# Designing a minibinder for a bacterial PIN domain-containing protein

The target is a bacterial PIN domain-containing protein.

Target sequence: MRLVLDANEYIFGLGFFKKQSCESLLKFLIDNFPLHSVYICRTIMEEVRANLPLKEFHSFFKFIKIIATIDEDFLIPFELGAKYEIKGLKEADALIAAYTEWVGADVLVTENRHFLNRYRGLPFKVLTAEECLKLI

Starting minibinder sequence: MSLEEFRKELFSKAYEEFLRAARAGKSAAETLEIVRRVAEREVSKALSSFPKREQKRVLEMIGHIALWAEMWQFEYEEEEARRQ

Computed backbone of the complex, before any changes:
């Protein structure tokens, strides 16, 4: 499957305050590489950098170098980001949603209740780490 | 100049300055500051030449370069350790 993971998946998977589902998801993705394709843009990386201590951020960087495709945010069409802002998402969340659509991902993995509950008819599924593990 | 072309030139210049500082034996903190200042200078010079709707993305490149400089520093230190 083609996956985009929101920053909180990495923060709770690799940080001091771990969430078991996020930790299990990251372990599954590395253990089964290259079965699933992970995509990450710079906006997600910047949020992870802001919320992980340096040692854990280096672990994150090693992790994504192995399993992820790292994309430049400016390649995302402006009109696609604007589409999600019109839907009511804040700029960063709108960019992450636009990125997820642009790379043709099957799933956006997030713990954010607004993503989970607010939007229908999206070209991708929005799942928690726990729900994603049940699907993959 | 397109956003993509500017980004490529900016990152290439920033990486060259990173290597120069690292090879000169500057500390990680000094190296990161040098690279950040390069990005700030180049973005400031070019900003008004971009359409208004693109200017935010041009400004964001400063933070992107700062993030990459930390990664370049980390990779540089790992490569040096492997040669030991």
């Amino acid at each position: 499957m083609r996956l985009v993971l929101d920053a909180n998946e990495y923060i709770f998977g690799l940080g001091f305050f771990k969430k078991q589902s996020c930790e299990s998801l990251l372990k599954f993705l590395i253990d089964n590489f290259p079965l699933h394709s992970v995509y990450i843009c710079r906006t997600i990386m910047e949020e992870v950098r802001a919320n992980l201590p340096l040692k854990e951020f280096h672990s994150f960087f090693k992790f994504i170098k192995i399993i992820a495709t790292i994309d430049e945010d400016f390649l995302i069409p402006f009109e696609l980001g604007a589409k999600y802002e019109i839907k009511g998402l804040k700029e960063a969340d709108a960019l992450i949603a636009a990125y997820t659509e642009w790379v043709g991902a099957d799933v956006l993995v997030t713990e954010n209740r607004h993503f989970l509950n607010r939007y229908r008819g999206l070209p991708f599924k929005v799942l928690t780490a726990e729900e994603c593990l049940k699907l993959i | 100049m397109s956003l993509e072309e500017f980004r490529k030139e900016l990152f290439s210049k920033a990486y060259e300055e990173f290597l120069r500082a690292a090879r000169a034996g500057k500390s990680a903190a000094e190296t990161l500051e040098i690279v950040r200042r390069v990005a700030e200078r180049e973005v400031s010079k070019a900003l008004s030449s971009f359409p208004k709707r693109e200017q935010k993305r041009v400004l964001e490149m400063i933070g992107h370069i700062a993030l990459w400089a930390e990664m370049w520093q980390f990779e540089y230190e790992e490569e040096e350790a492997r040669r030991q």

All structures and binding effects described here are computed, and none is measured.

## The first helix and the edges of the third

What does R7H do in the binder's first helix? The starting design has no reliably modelled placement on the target, so R7 has no known partners. Predicted binding is greatly improved, and this candidate becomes the current lead. H7 rests against target E72 and F74, where a compact ring may fit better than a long, charged arginine.

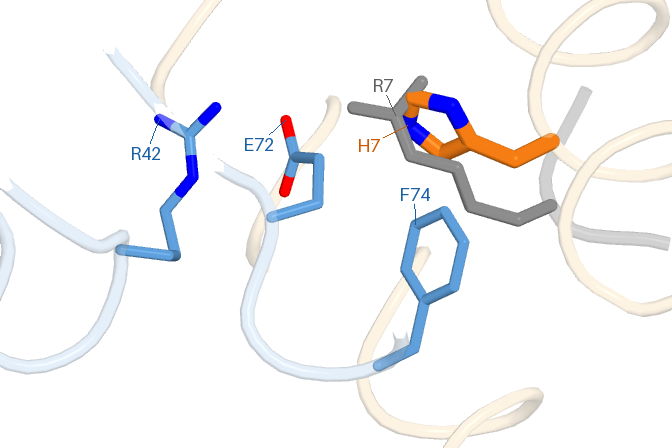
R7H is shown near target R42, E72 and F74, with the old side chain in gray, the new one in orange and target residues in blue. Each close-up shows one of several predicted models, with close polar atoms joined by dashes; the discussion ignores those that don't recur across predictions.

How does E70S fare in the third helix, where binder E70 lies against target R49 and forms a salt bridge with it? The modelled interaction gets weaker. S70 finds no lasting partner, although binder L67 gains contact with target E46. Serine is probably too short, and lacks the charge, to hold the arginine.

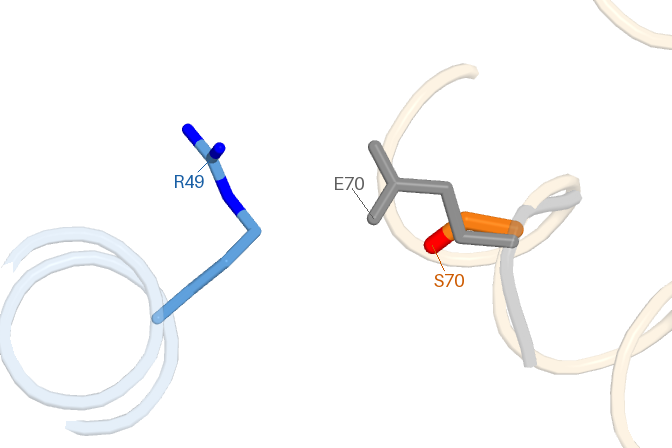
E70S is shown with target R49.

What follows from E54W, given that binder E54 leans on target F78? The edit is predicted to be neutral and is not kept. W54 meets the same ring, and binder E4 picks up target L75. Extra aromatic bulk seems to add little here.

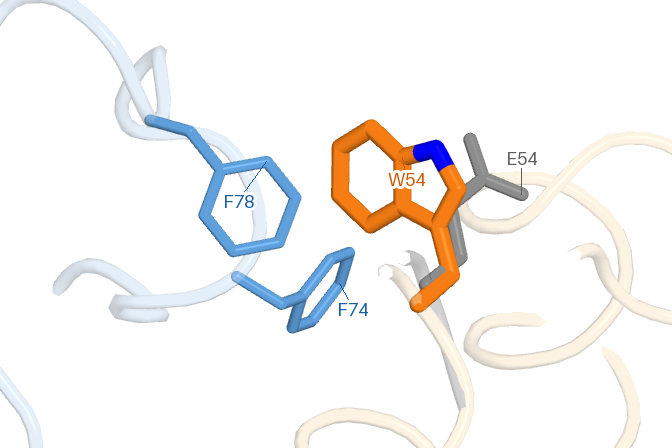
E54W is shown with target F74 and F78.

What about E4L/M71K? Binder E4 touches target F74, while M71 sits against target M45 and F61. The pair is strongly disfavored by the calculation, and the binder no longer settles into a reliable position. Placing a charge on that hydrophobic patch is a plausible cause, but the two edits cannot be separated.

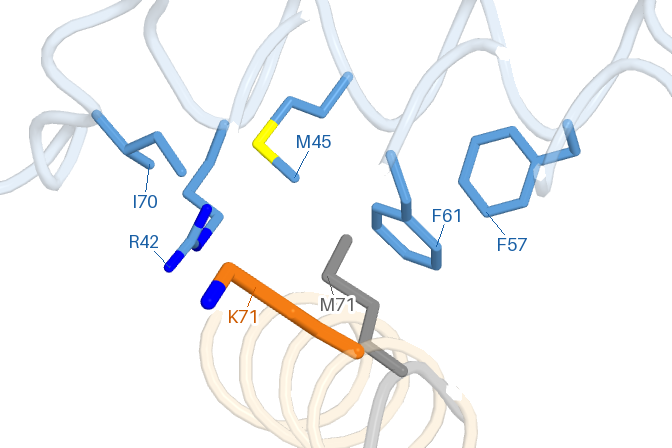
M71K is shown with target R42, M45, F57, F61 and I70.

## The target surface around F74, F78 and F61

What happens with R57K? Binder R57 hydrogen-bonds to the backbone of target F74 and I76 and lies against F74 and F78. Predicted binding is reduced. Lysine keeps the F74 contact and the I76 bond but loses the other two interactions, and binder E54 leaves target F78. Charge alone apparently cannot replace arginine's broad, flat group with its several hydrogen-bond donors.

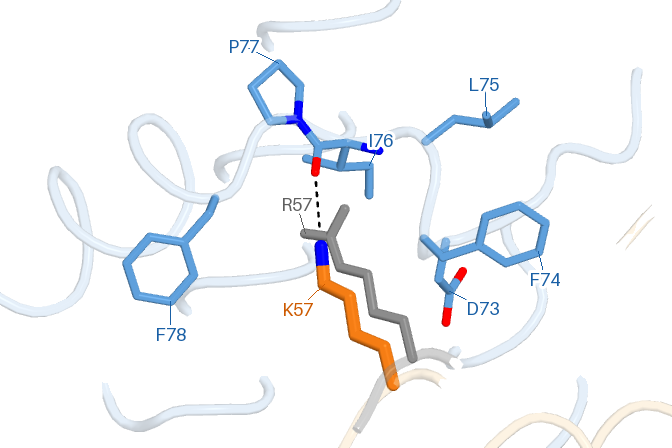
R57K is shown beside the target stretch from D73 to F78.

How does R57V do in place of the same backbone-bonding arginine? This edit is predicted to be deleterious. Valine touches only target F74, and binder E54 again loses F78, while binder H64 gains a hydrogen bond to target R42. The missing backbone bonds and shorter reach likely account for the drop.

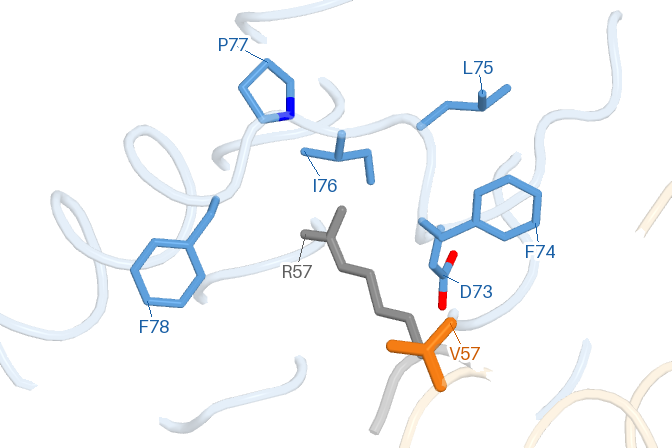
R57V is shown with target residues D73 to F78.

What is the effect of E75I, where binder E75 contacts target F61 and pairs with K65? The modelled interaction weakens. Isoleucine still reaches F61 but cannot form the salt bridge, which suggests that the charge matters.

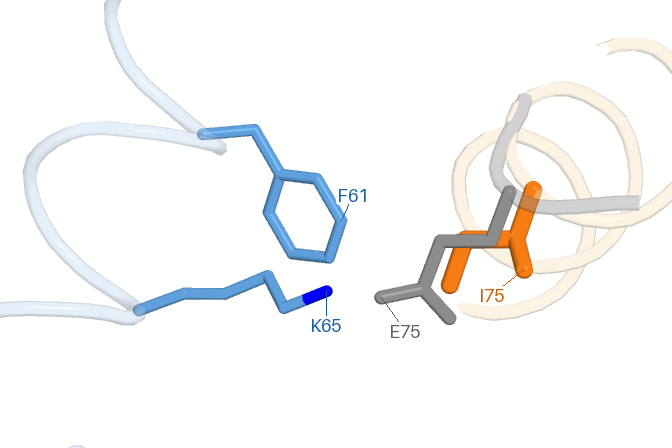
E75I is shown with target F61 and K65.

And E54T, at the binder glutamate resting on target F78? Predicted binding is essentially unchanged, so the current lead still carries only R7H. Threonine merely grazes F78. With both a large and a small replacement tolerated, this position probably contributes little.

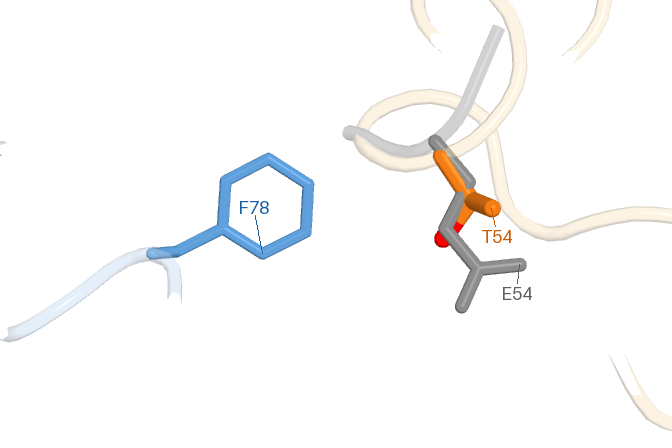
E54T is shown with target F78.

## The middle of the third helix

What does H64W bring? Binder H64 lies against target R42 and hydrogen-bonds to E72. The edit is strongly favored by the calculation and joins the current lead. W64 spans target R42, M45, I70, E72 and F74. Binder E4 gains target L75, and binder E60 meets target R42 while approaching the like-charged E91. The broad indole ring plausibly helps by covering more surface, though the accompanying shifts may also contribute.

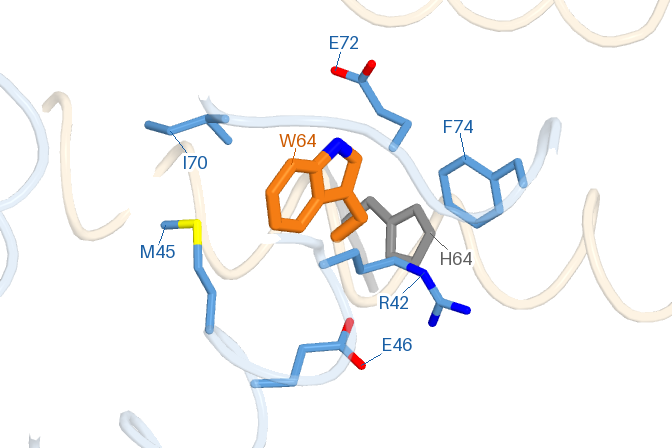
H64W is shown with target R42, M45, E46, I70, E72 and F74.

How does E70Q/M71L compare? Binder E70 pairs with target R49, and M71 contacts target M45, F57 and F61. The combination is predicted to be damaging. Q70 only brushes R49, L71 keeps just F61, and binder L67 loses target E46, although binder E60 moves away from target E91. Losing the salt bridge fits the E70S result, but the reduced packing could matter too.

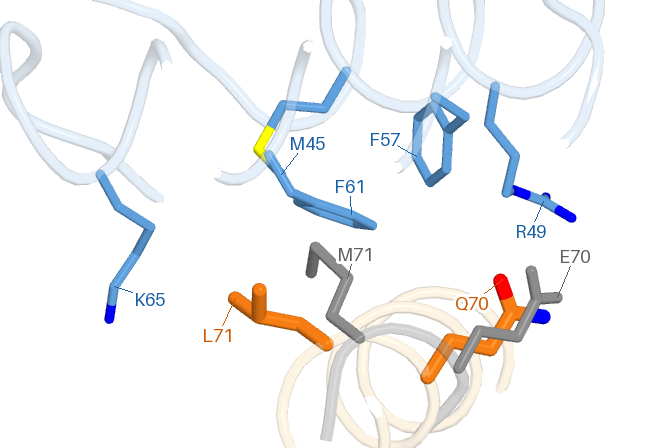
E70Q and M71L are shown with target M45, R49, F57, F61 and K65.

What comes of L3I/W68Y, where binder L3 touches target F74 and W68 covers target F61 and I70? The modelled interaction gets much weaker. I3 retains F74, but Y68 makes only glancing contact with target I70 and E72. Binder W64 loses target I70 and F74, and E4 loses target L75, though H7 gains a hydrogen bond to target E72. The smaller ring may unsettle the surrounding packing, but neither edit is tested alone.

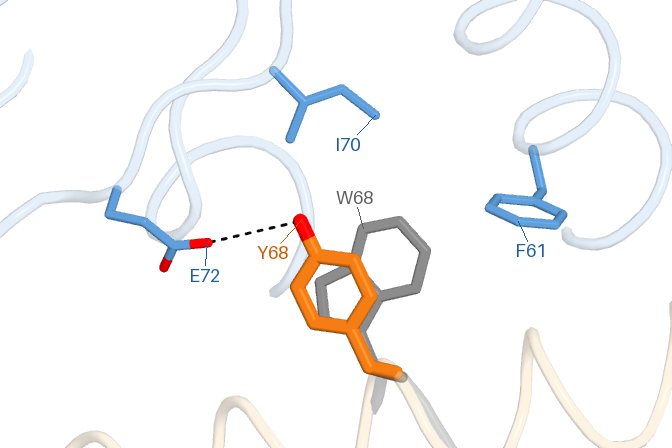
W68Y is shown with target F61, I70 and E72.

What about W64G/E78D? Binder W64 covers the target patch formed by R42, M45, I70, E72 and F74, and E78 forms a salt bridge with target K62. Predicted binding is about the same, and the pair is not kept. G64 scarcely reaches target R42 and E46, while D78 hydrogen-bonds to target H58.

Elsewhere, binder W68 trades target F61 for a hydrogen bond to E72. Binder E70 and F74 gain packing with target R49 and L54 respectively, while binder E60 and M71 lose it with target R42 and F57. Rearrangement may compensate, but the contacts do not clearly explain why losing tryptophan costs so little.

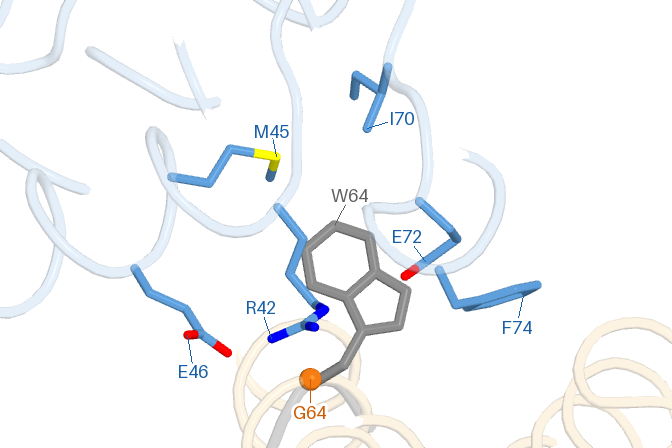
W64G is shown with target R42, M45, E46, I70, E72 and F74.

## Facing the target helices

How does L67N fare, with binder L67 nestled among target M45, E46, R49 and F57? The edit is predicted to be highly deleterious. No dependable bound arrangement remains, probably because a polar amide is poorly suited to this largely nonpolar pocket.

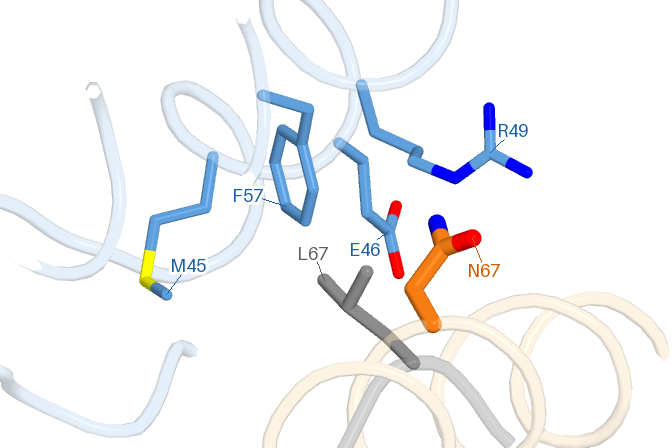
L67N is shown with target M45, E46, R49 and F57.

What does M71I do at the binder methionine touching target M45, F57 and F61? Predicted binding is improved, and the current lead takes on the edit. I71 keeps F57 and F61 but gives up M45, and binder F74 and E75 both lose target F61. The contacts alone do not explain the gain, though a less flexible, branched side chain may suit the two rings.

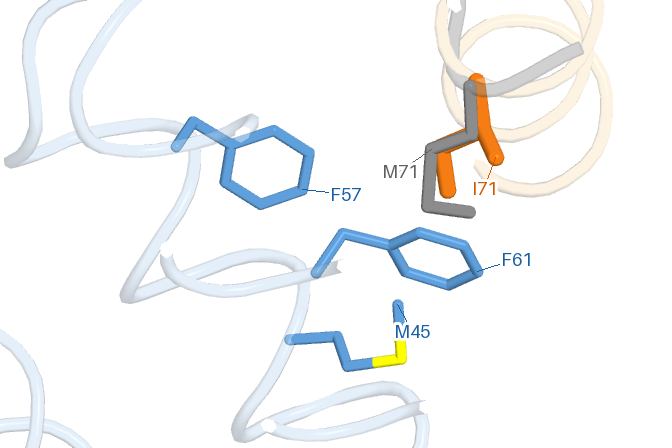
M71I is shown with target M45, F57 and F61.

What changes with F74L, where binder F74 lies against target H58 and K62? The edit is predicted to be tolerated, with no clear gain, and is set aside. Leucine keeps H58 and exchanges K62 for target L54, so an aromatic ring seems unnecessary here.

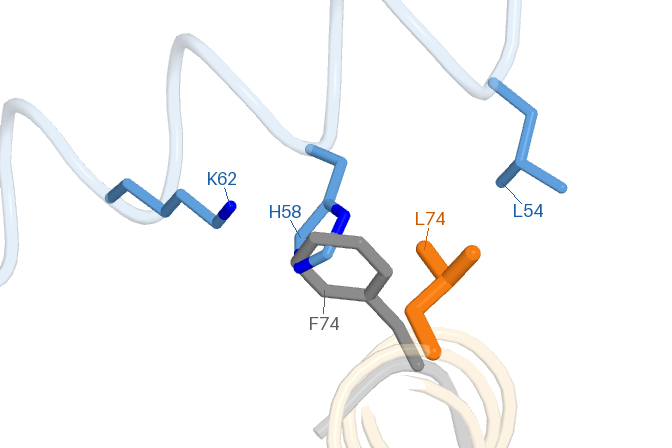
F74L is shown with target L54, H58 and K62.

What happens with I71P, at the binder residue contacting target F57 and F61? The calculation heavily disfavors it, and the binder's placement becomes uncertain. Proline lacks the backbone hydrogen that a mid-helix position needs, so it probably distorts the helix as well as removing packing.

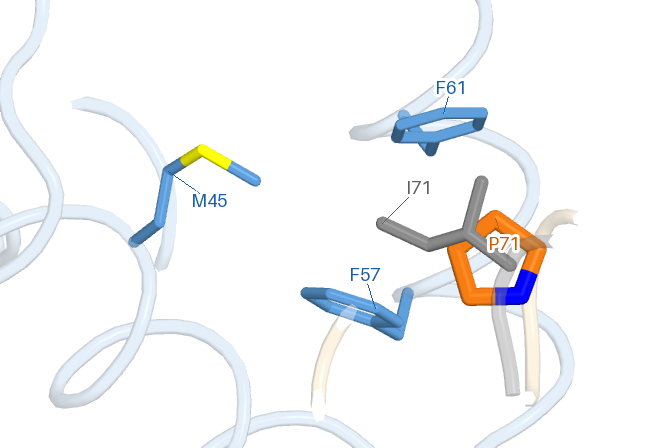
I71P is shown with target M45, F57 and F61.

How about G63S, where binder G63 only skims target E46? The change is predicted to be neutral and is not carried forward. S63 hydrogen-bonds to E46, and binder W64 gains a backbone hydrogen bond with the same residue. These bonds may do little more than replace bonds to water.

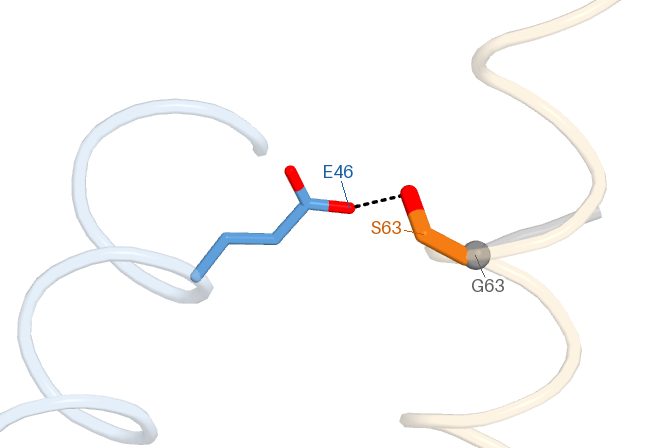
G63S is shown with target E46.

## Toward the start of the third helix

What is the result of R53P/E60L? Binder R53 touches target F78 and pairs with target E79, while binder E60 lies against target R42 in a salt bridge but also sits near target E91. The modelled interaction gets stronger, and both edits enter the current lead. P53 keeps F78, L60 contacts target R42 and F74, and binder W64 gains a hydrogen bond to target E72. Added nonpolar packing and relief of charge repulsion may outweigh the lost salt bridges, and proline is more easily accommodated near a helix's start. Neither edit can be credited alone.

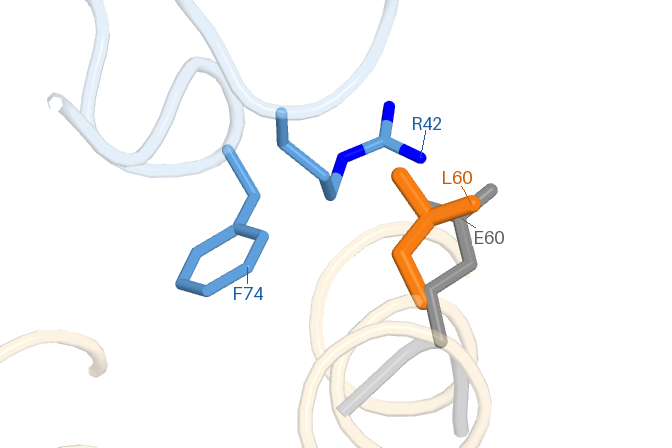
E60L is shown with target R42 and F74.

How does E4D/R57H fare? Binder E4 rests on target L75, and R57 contacts target F74 and F78 while bonding to the backbone of F74 and I76. Predicted binding is sharply reduced, so the current lead stands. D4 and H57 make only faint contact with target L75 and F74 respectively. Binder L60 also loses target F74, and L67 loses target E46. The loss of the backbone bonds agrees with the earlier edits at position 57, although E4D may share responsibility.

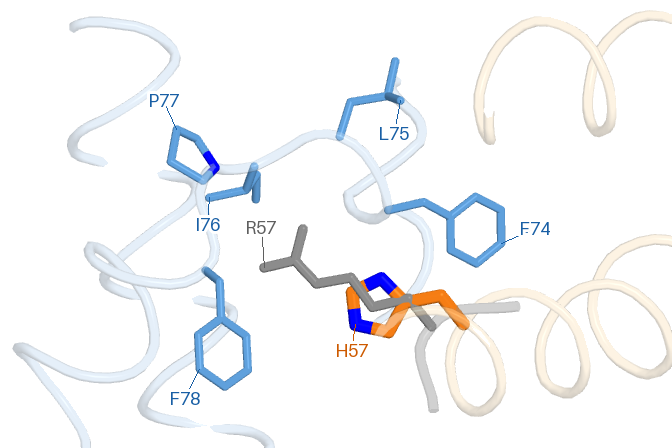
R57H is shown with target F74, L75, I76, P77 and F78.

## What this target wants from a binder

The best design overall carries R7H/R53P/E60L/H64W/M71I. Its predicted binding is far better than that of the start, and its interface is modelled with confidence.

Final sequence: MSLEEFHKELFSKAYEEFLRAARAGKSAAETLEIVRRVAEREVSKALSSFPKPEQKRVLLMIGWIALWAEIWQFEYEEEEARRQ

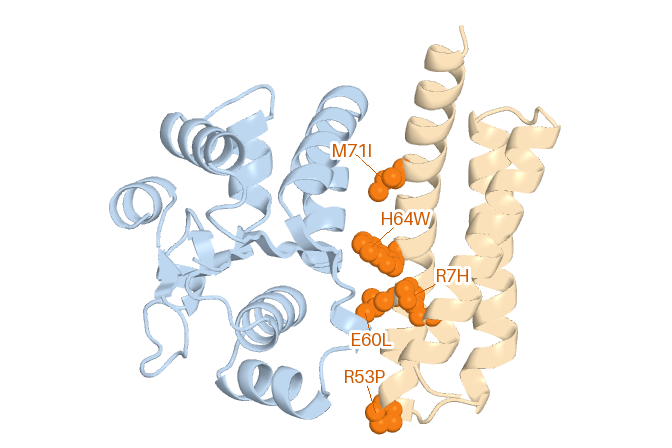
The whole final complex is shown with the target in pale blue, the binder in pale orange and the side chains that differ from the start as orange spheres.

The predictions favor a hydrophobic face on the binder's third helix, with L67 and I71 against the target patch formed by M45, F57 and F61. Tryptophan is preferred to histidine at binder position 64, although glycine is tolerated there alongside E78D. Binder W68 and the P53/L60 pair are also favored, on evidence from combined edits only.

Around this face, the calculations favor binder H7 against target E72 and F74, and binder R57 reaching the backbone of target F74 and I76. They also favor glutamates at binder positions 70 and 75, opposite target R49 and K65. Binder positions 54, 63 and 74 accept the replacements tried without predicted gain.

The predictions argue against a polar residue at binder position 67, proline or possibly a charge at 71, replacing R57, and removing the charge from E70 or E75.